A binder to this site on a B3 domain-containing protein from Prunus had to cover aromatic and aliphatic side chains on exposed strands while accommodating the charged and polar groups around them. Nothing was assayed: all structures and effects on binding were model predictions.

Target sequence: MDSALPENIKEVIHNFDGSDGAFVDRLSLTSDGHIQMPGKRLDADILHPEEKETLNAKHKMVVWFFGRGPEPEEEYLQMLNLVKYDNGTYSFEQGWDKVVKRSKLKNGDTIDLWSFVEKIDEENKKKNGPSFHRYFIMAKERPLRMCKWCHCTECSIF

Starting 84-residue minibinder: MPKKKVVLLVAEAITDELKDDKEYGKKMRKLLKKVKKAKNDDELISIIKQIIKVLEDFDKEYGDHFGFPPEFLIKRLKQLLAAL

Modelled complex:
């Protein structure tokens, strides 16, 4: 597998001049419309030390979320709070309701979540060190029905 | 994705955040239309600077009423300026 990054995910990361692309998890919406992420992969493989320090101290961090509505041209960015709970799991809180609405997510939908970072140009910073913005990418994996045009399940939308 | 598409996505996010404020929401809707019509990088640079000004003015007037930190948005916009 090509570093486990699908081509459509690589393209998004490239368009934002991003790096550190990684799969986060495959998740289903809970009955109240939220997602719950186990912390294992985020803590071990994805989050940088300064992000973990922020989340451990403040329990939340502002991130970008790249999503798509039902139509291909309905790409969007949404700011979210990534929140870490005391039990070590993560979720999105402030802003998530807008993702559900814009992407038409339903109870029980399954999504693949990917992430990357975009470094902020450190020449603009004096001695605070470099910073970056964390992005998440949702790939909606819901080809639950046969496509009526080609009778296959591979017509799913990114 | 061309830099204009990224500017558009960021501007749309900012417009949505400010939509309930009559003055700043109106300013952002006008600036978003200008982003959509921009034909070159010089126009985008000018528009991005105006968006930064809107965020700075909003922050000065309302401060801790802003839902997301305006510095987060301003940093992203400055990164776009450096790329253009």
């Amino acid at each position: 597998m090509d570093s486990a990054l699908p081509e459509n995910i690589k393209e998004v990361i490239h368009n934002f001049d991003g790096s550190d692309g990684a799969f986060v998890d495959r998740l289903s919406l809970t009955s109240d419309g939220h997602i719950q992420m186990p912390g294992k992969r985020l803590d071990a493989d994805i989050l940088h030390p300064e992000e973990k320090e922020t989340l451990n101290a403040k329990h939340k961090m502002v991130v970008w979320f790249f999503g798509r509505g039902p139509e291909p041209e309905e790409e969007y960015l949404q700011m979210l709070n990534l929140v870490k709970y005391d039990n070590g799991t993560y979720s999105f809180e402030q802003g998530w309701d807008k993702v559900v609405k814009r992407s038409k997510l339903k109870n029980g939908d399954t999504i693949d979540l990917w992430s990357f970072v975009e470094k902020i140009d450190e020449e603009n910073k004096k001695k605070n060190g470099p910073s970056f913005h964390r992005y998440f990418i949702m790939a909606k994996e819901r080809p639950l029905r046969m496509c009526k045009w080609c009778h296959c399940t591979e017509c799913s939308i990114f | 994705m061309p830099k204009k598409k990224v500017v558009l996505l960021v501007a749309e996010a900012i417009t949505d955040e400010l939509k309930d404020d009559k003055e700043y929401g109106k300013k952002m809707r006008k600036l978003l239309k200008k982003v959509k019509k921009a034909k070159n990088d010089d126009e985008l640079i000018s528009i991005i600077k105006q968006i930064i000004k809107v965020l700075e003015d909003f922050d000065k007037e309302y401060g801790d009423h802003f839902g997301f930190p305006p510095e987060f948005l301003i940093k992203r916009l400055k990164q776009l300026l450096a790329a253009l």

Initially, binder helix 1 lay against target Phe16 and the Glu75–Met79 strand, while helix 4 reached from target Val62 and Trp64 to the Glu118–Asp121 segment. Each step introduced mutations into the template, meaning the best design so far.

In step 1, the predicted affinity conferred by E71D/K78R/Q79N exceeded that of the starting design. Binder Glu71 and Lys78 had lacked stable partners, whereas Asp71 formed a salt bridge with target Lys126 and Arg78 engaged target Asn124, albeit near the like charge of Lys126. Asn79 retained the glutamine's hydrogen bonds to the target backbone at Lys119 and Asp121 and added others to Glu118 and Asn124. This richer polar network probably helped, although no single mutation could be credited. All three entered the template.

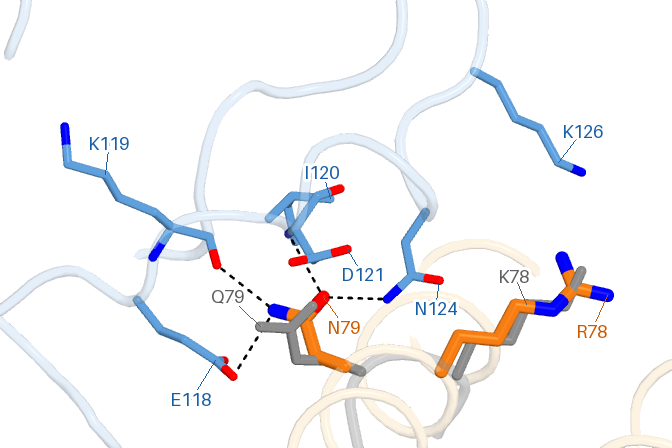
Q79N and K78R near target Glu118, Asn124 and Lys126, with old side chains gray, new ones orange and target residues blue. Dashes in these pictures mark polar contacts in a single prediction; the discussion ignores those that don't recur across predictions.

In step 2, R76A/N79L/A82K appeared to have little effect on modelled binding, and the template was kept. Binder Arg76 had rested on target Trp64, paired with Glu118 and hydrogen-bonded to Tyr135; alanine only grazed the surface. Leu79 gave up the asparagine's hydrogen bonds but lay against target Glu118 and Ile120, and Lys82 gained a salt bridge to target Asp121. Gains and losses may have cancelled.

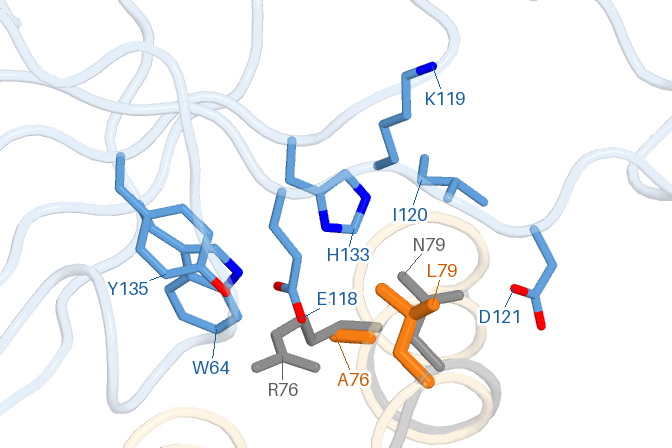
N79L and R76A with target Trp64, Glu118, Ile120 and Tyr135.

With R76I included in step 3, the binder was predicted to underperform the template by a wide margin. Isoleucine still touched target Trp64, but lost the arginine's bonds to Glu118 and Tyr135. Removing those polar interactions without any replacement was a plausible cause.

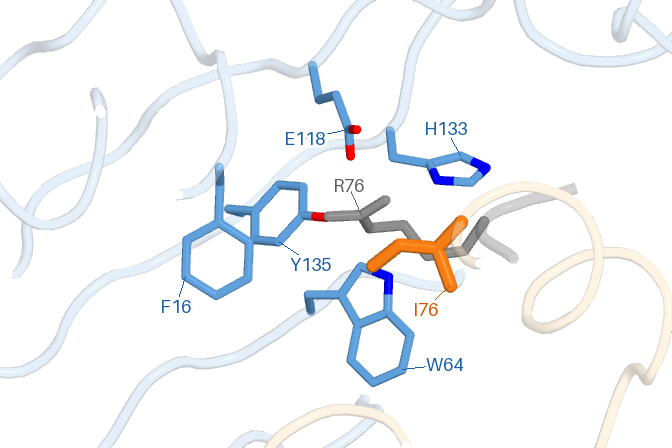
R76I with target Trp64, Glu118 and Tyr135.

According to the structural model, R76T in step 4 increased binding. Threonine also gave up target Glu118 and Tyr135, but it hydrogen-bonded to Trp64 and His133 while staying against the tryptophan. Isoleucine and threonine are both β-branched, so the contrast suggested that a compact side chain bearing a hydroxyl suited these nitrogen-containing rings. Thr76 was carried into the template.

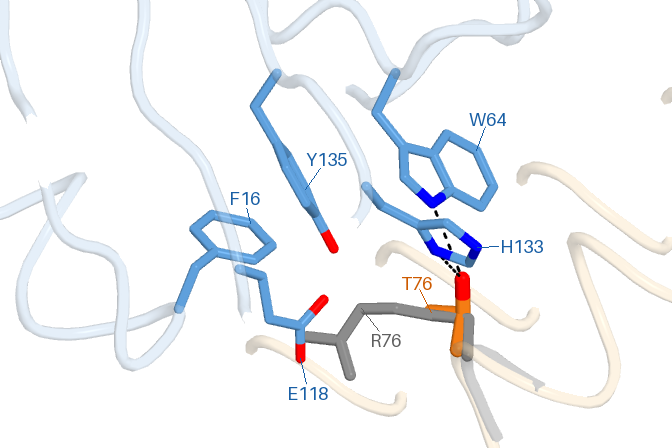
R76T with target Trp64, Glu118, His133 and Tyr135.

In step 5, the computed affinity of the A13S/L73I/T76R variant trailed that of the template. Binder Ile73 met target Trp64 and Met79 as leucine had, while Ser13 only brushed target Trp64 and Leu77, where alanine had been seated. Arg76 recovered its earlier partners at the expense of the threonine's hydrogen bonds, and undoing that exchange was the likeliest cost.

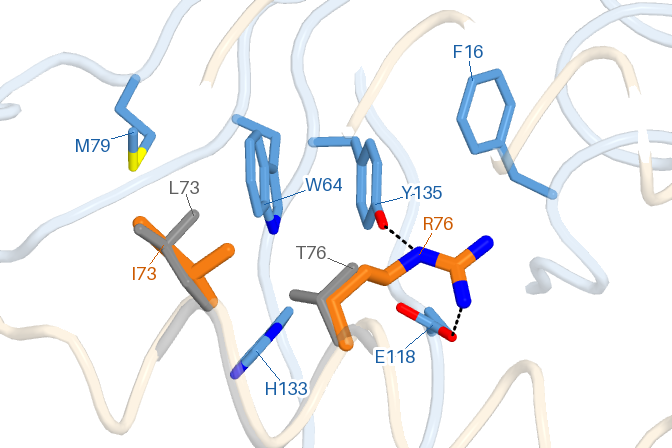
T76R and L73I with target Trp64, Met79, Glu118 and His133.

A13S/H65A/T76R, in step 6, appeared to impair binding in the model. Binder position 65 had no lasting target contact with either side chain, and Ser13 and Arg76 behaved much as before. The two shared mutations were thus implicated, although this step could not separate them.

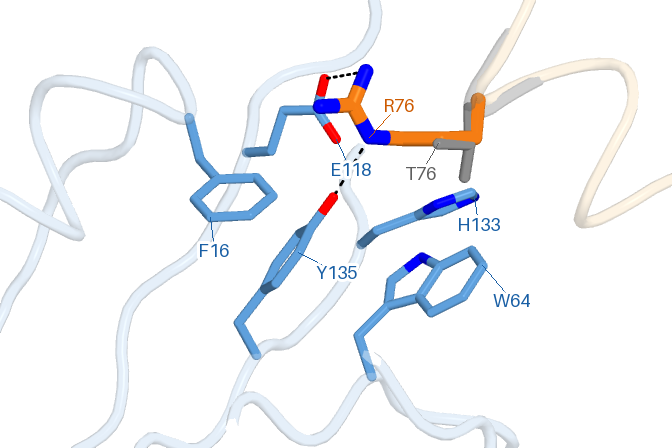
T76R with target Trp64, Glu118, His133 and Tyr135.

In step 7, a binder carrying K60E/F72R/N79Q was expected to fall far short of the template. Binder Phe72 had nestled among target Val62, Val63, Trp64, Met79 and His133; arginine kept only His133 and bonded to the Phe132 backbone. Gln79 lacked the asparagine's hydrogen bonds to target Glu118, Asp121 and Asn124, while binder position 60 stayed out of contact. Both lost nonpolar packing and a thinner polar network could have contributed.

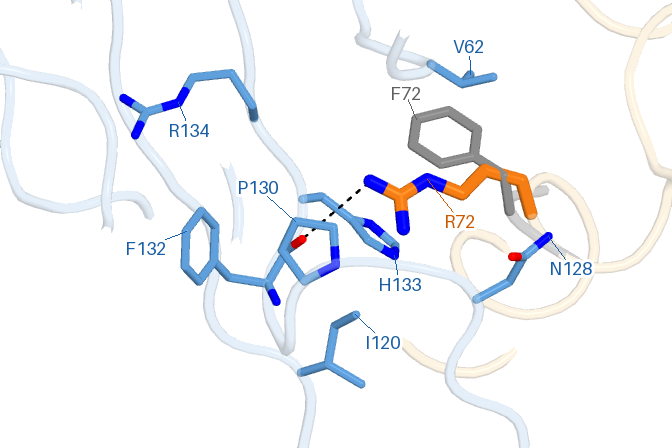
F72R with target Val62, Phe132 and His133.

In step 8, the model indicated that A13L/F72R/N79S greatly decreased binding. Binder Arg72 again left the hydrophobic patch while holding target His133, and Ser79 lost the asparagine's network. Leu13 lay along target Leu77, Gln78 and Met79 without the alanine's contact to Trp64. The hydrogen bond from binder Thr76 to Trp64 also disappeared, suggesting that the disruption extended beyond the mutated positions.

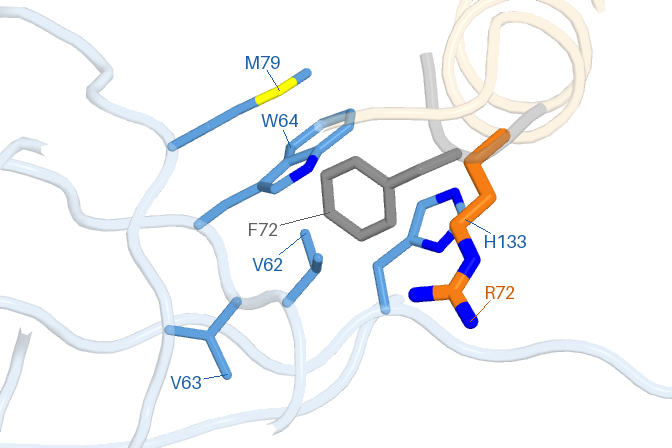
F72R with target Val62, Trp64, Met79 and His133.

The affinity predicted for L9V/A13L/F72Y in step 9 lay far below that of the template. Binder Val9 kept target Tyr76 and Leu77 but no longer reached Phe66 or Glu75, while Leu13 retained the alanine's partners. Tyr72 gained target Pro130 and lost Val63 and Met79, and binder Glu17 and Leu73 also parted from Met79. The added hydroxyl may have displaced the ring, but the shortening at position 9 could equally have mattered.

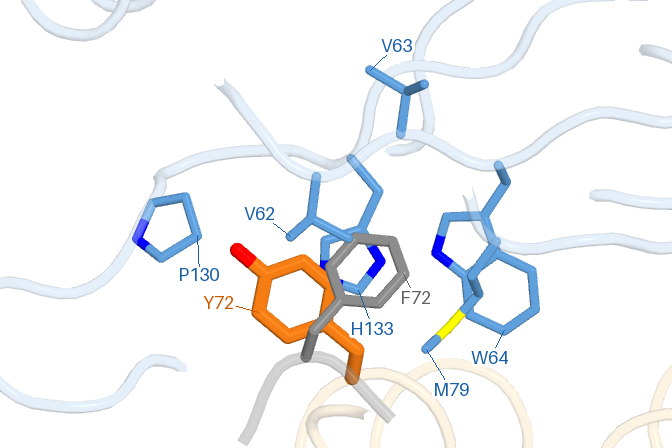
F72Y with target Val63, Trp64, Met79 and Pro130.

K75A, in step 10, seemed to leave predicted binding unchanged and was not adopted. Binder Lys75 had only skimmed target residues such as Ile120, Asn124 and His133, and alanine did likewise. The lysine side chain apparently contributed little.

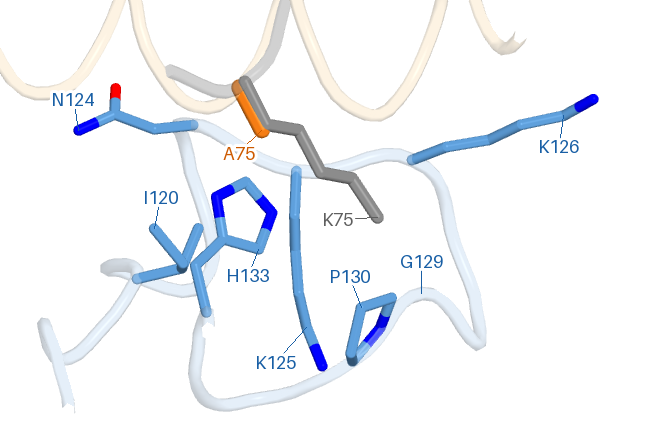
K75A with target Ile120, Asn124, Lys126 and His133.

With A11S/G25E/T76P in step 11, the design was predicted to bind much more weakly than the template. Binder positions 11 and 25 had no persistent target contact before or after. Pro76 touched target Trp64 and His133 without the threonine's hydrogen bonds, and binder Asn79 lost its hold on target Ile120 and Asp121. Proline lacks a backbone amide hydrogen and may also have distorted helix 4.

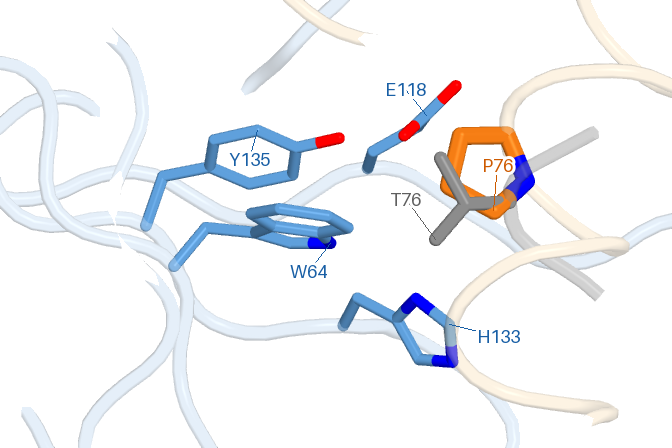
T76P with target Trp64 and His133.

According to the model, K75T/T76S/N79T in step 12 left binding essentially unaffected, so the template stood. Binder Ser76 preserved the hydrogen bonds to target Trp64 and His133, consistent with a role for the hydroxyl. Thr79 kept only part of the asparagine's network, touching target Glu118 and bonding to the Asp121 backbone. Thr75 settled against target Ile120 and His133 more closely than lysine had, perhaps in compensation.

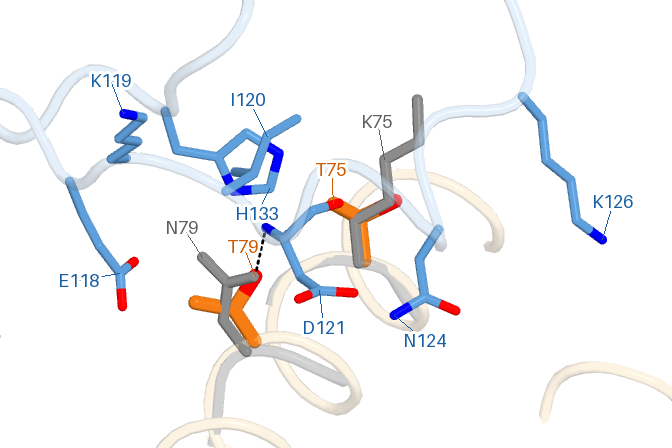
N79T and K75T with target Glu118, Ile120, Asp121 and His133.

In step 13, the computed affinity conferred by F72D fell far behind that of the template. Of the phenylalanine's target partners, aspartate retained only Val62. This single mutation isolated the importance of binder position 72, where a short carboxylate presumably covered little of the nonpolar patch and was costly to withdraw from water.

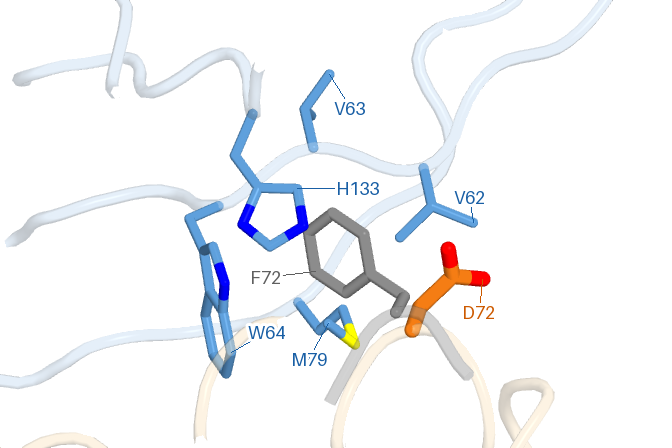
F72D with target Val62, Trp64, Met79 and His133.

A13S alone, in step 14, appeared to have no appreciable effect on modelled binding and was not retained. Serine stayed against target Trp64 but lacked the alanine's contact with Leu77. This tolerance pointed to T76R as the more probable liability in steps 5 and 6.

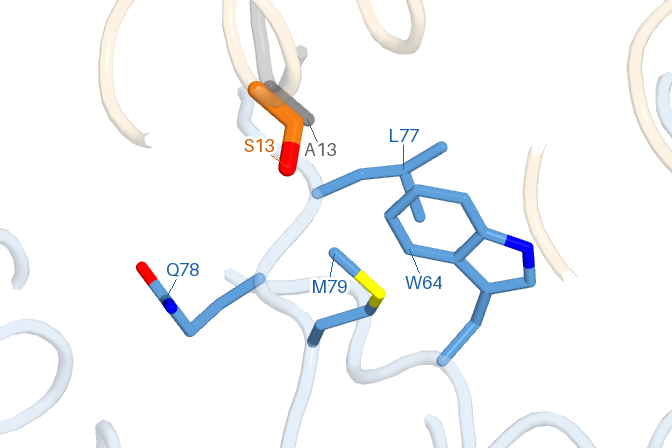
A13S with target Trp64 and Leu77.

In step 15, the binder bearing N40T was expected to track the template closely. Neither asparagine nor threonine at this binder loop position engaged the target in a sustained way, and the template remained unchanged.

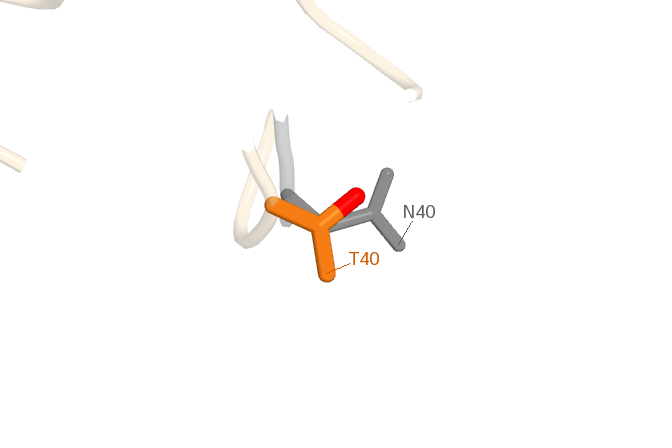
N40T, with no target residue near enough to be drawn.

In step 16, the structural model showed V10Q/D71E/F72V sharply decreasing binding. Binder Val72 held none of the phenylalanine's contacts, Glu71 lost the aspartate's salt bridge to target Lys126, and Thr76 disengaged from target Trp64. Gln10, replacing a valine in marginal contact, reached target Trp64 and hydrogen-bonded to Tyr135, evidently without offsetting the losses. Nonpolar character alone seemed insufficient at position 72, although its share was not isolated.

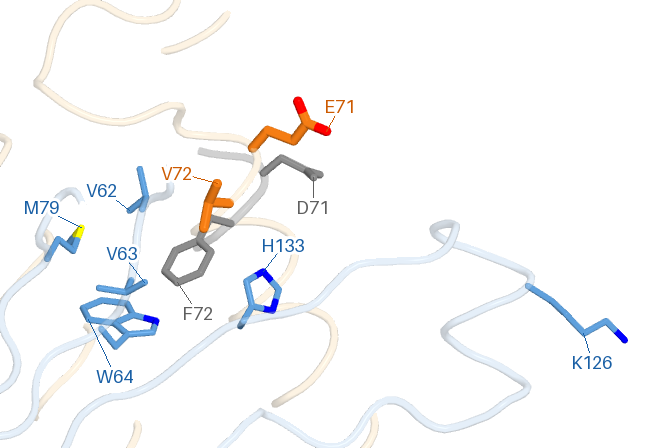
F72V and D71E with target Val62, Trp64, Met79 and Lys126.

The predicted affinity with K3S/K5R/A13V, in step 17, was lower than that of the template. Binder Ser3 lost the lysine's salt bridge to target Asp17 and its hydrogen bond to the Asn15 backbone. Arg5 preserved the salt bridge to target Glu75 and rested against that residue, which binder Leu9 no longer touched. Val13 added target Met79 to the alanine's partners. The loss at position 3 was a reasonable, though untested, explanation.

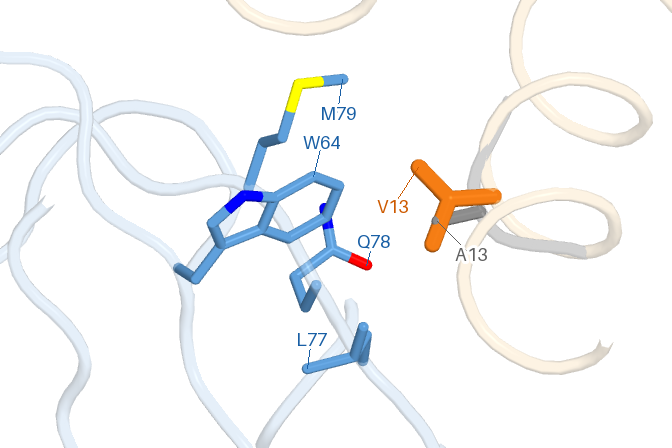
A13V with target Trp64, Leu77 and Met79.

The best design overall was the template from step 4, carrying E71D/R76T/K78R/Q79N. It was predicted to bind far better than the starting design, and its interface was modelled with confidence.

Final sequence: MPKKKVVLLVAEAITDELKDDKEYGKKMRKLLKKVKKAKNDDELISIIKQIIKVLEDFDKEYGDHFGFPPDFLIKTLRNLLAAL

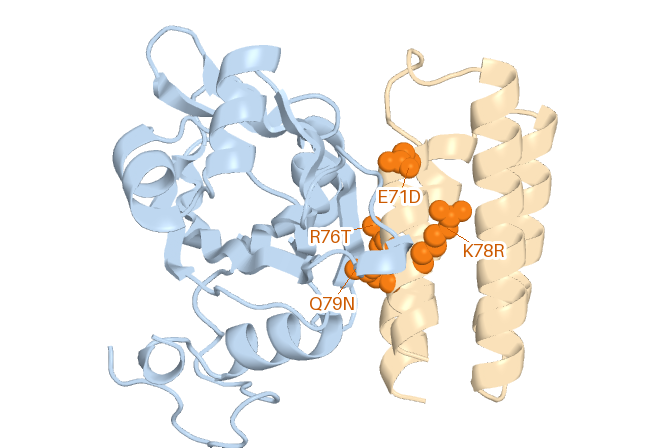
The final complex, with the target pale blue, the binder pale orange and side chains that differ from the start as orange spheres.

Taken together, the predictions favored a hydrophobic center bordered by short polar side chains. On binder helix 4, this meant phenylalanine at position 72 to cover target Val62, Val63, Trp64, Met79 and His133, and a small hydroxyl residue at 76 to hydrogen-bond with Trp64 and His133. Binder Asp71, Arg78 and Asn79 were favored as a group along the target's Glu118–Lys126 segment, although leucine or threonine at 79 was tolerated alongside other mutations. On helix 1, evidence from combined mutations supported keeping Leu9 against the target's strands and Lys3 opposite target Asp17. Binder positions 40 and 75 accepted the substitutions tried, and position 13 accepted serine. The predictions argued against isoleucine, proline or a return to arginine at 76, and against replacing Phe72: every design with a charged residue, valine or even tyrosine there was predicted to bind far more weakly.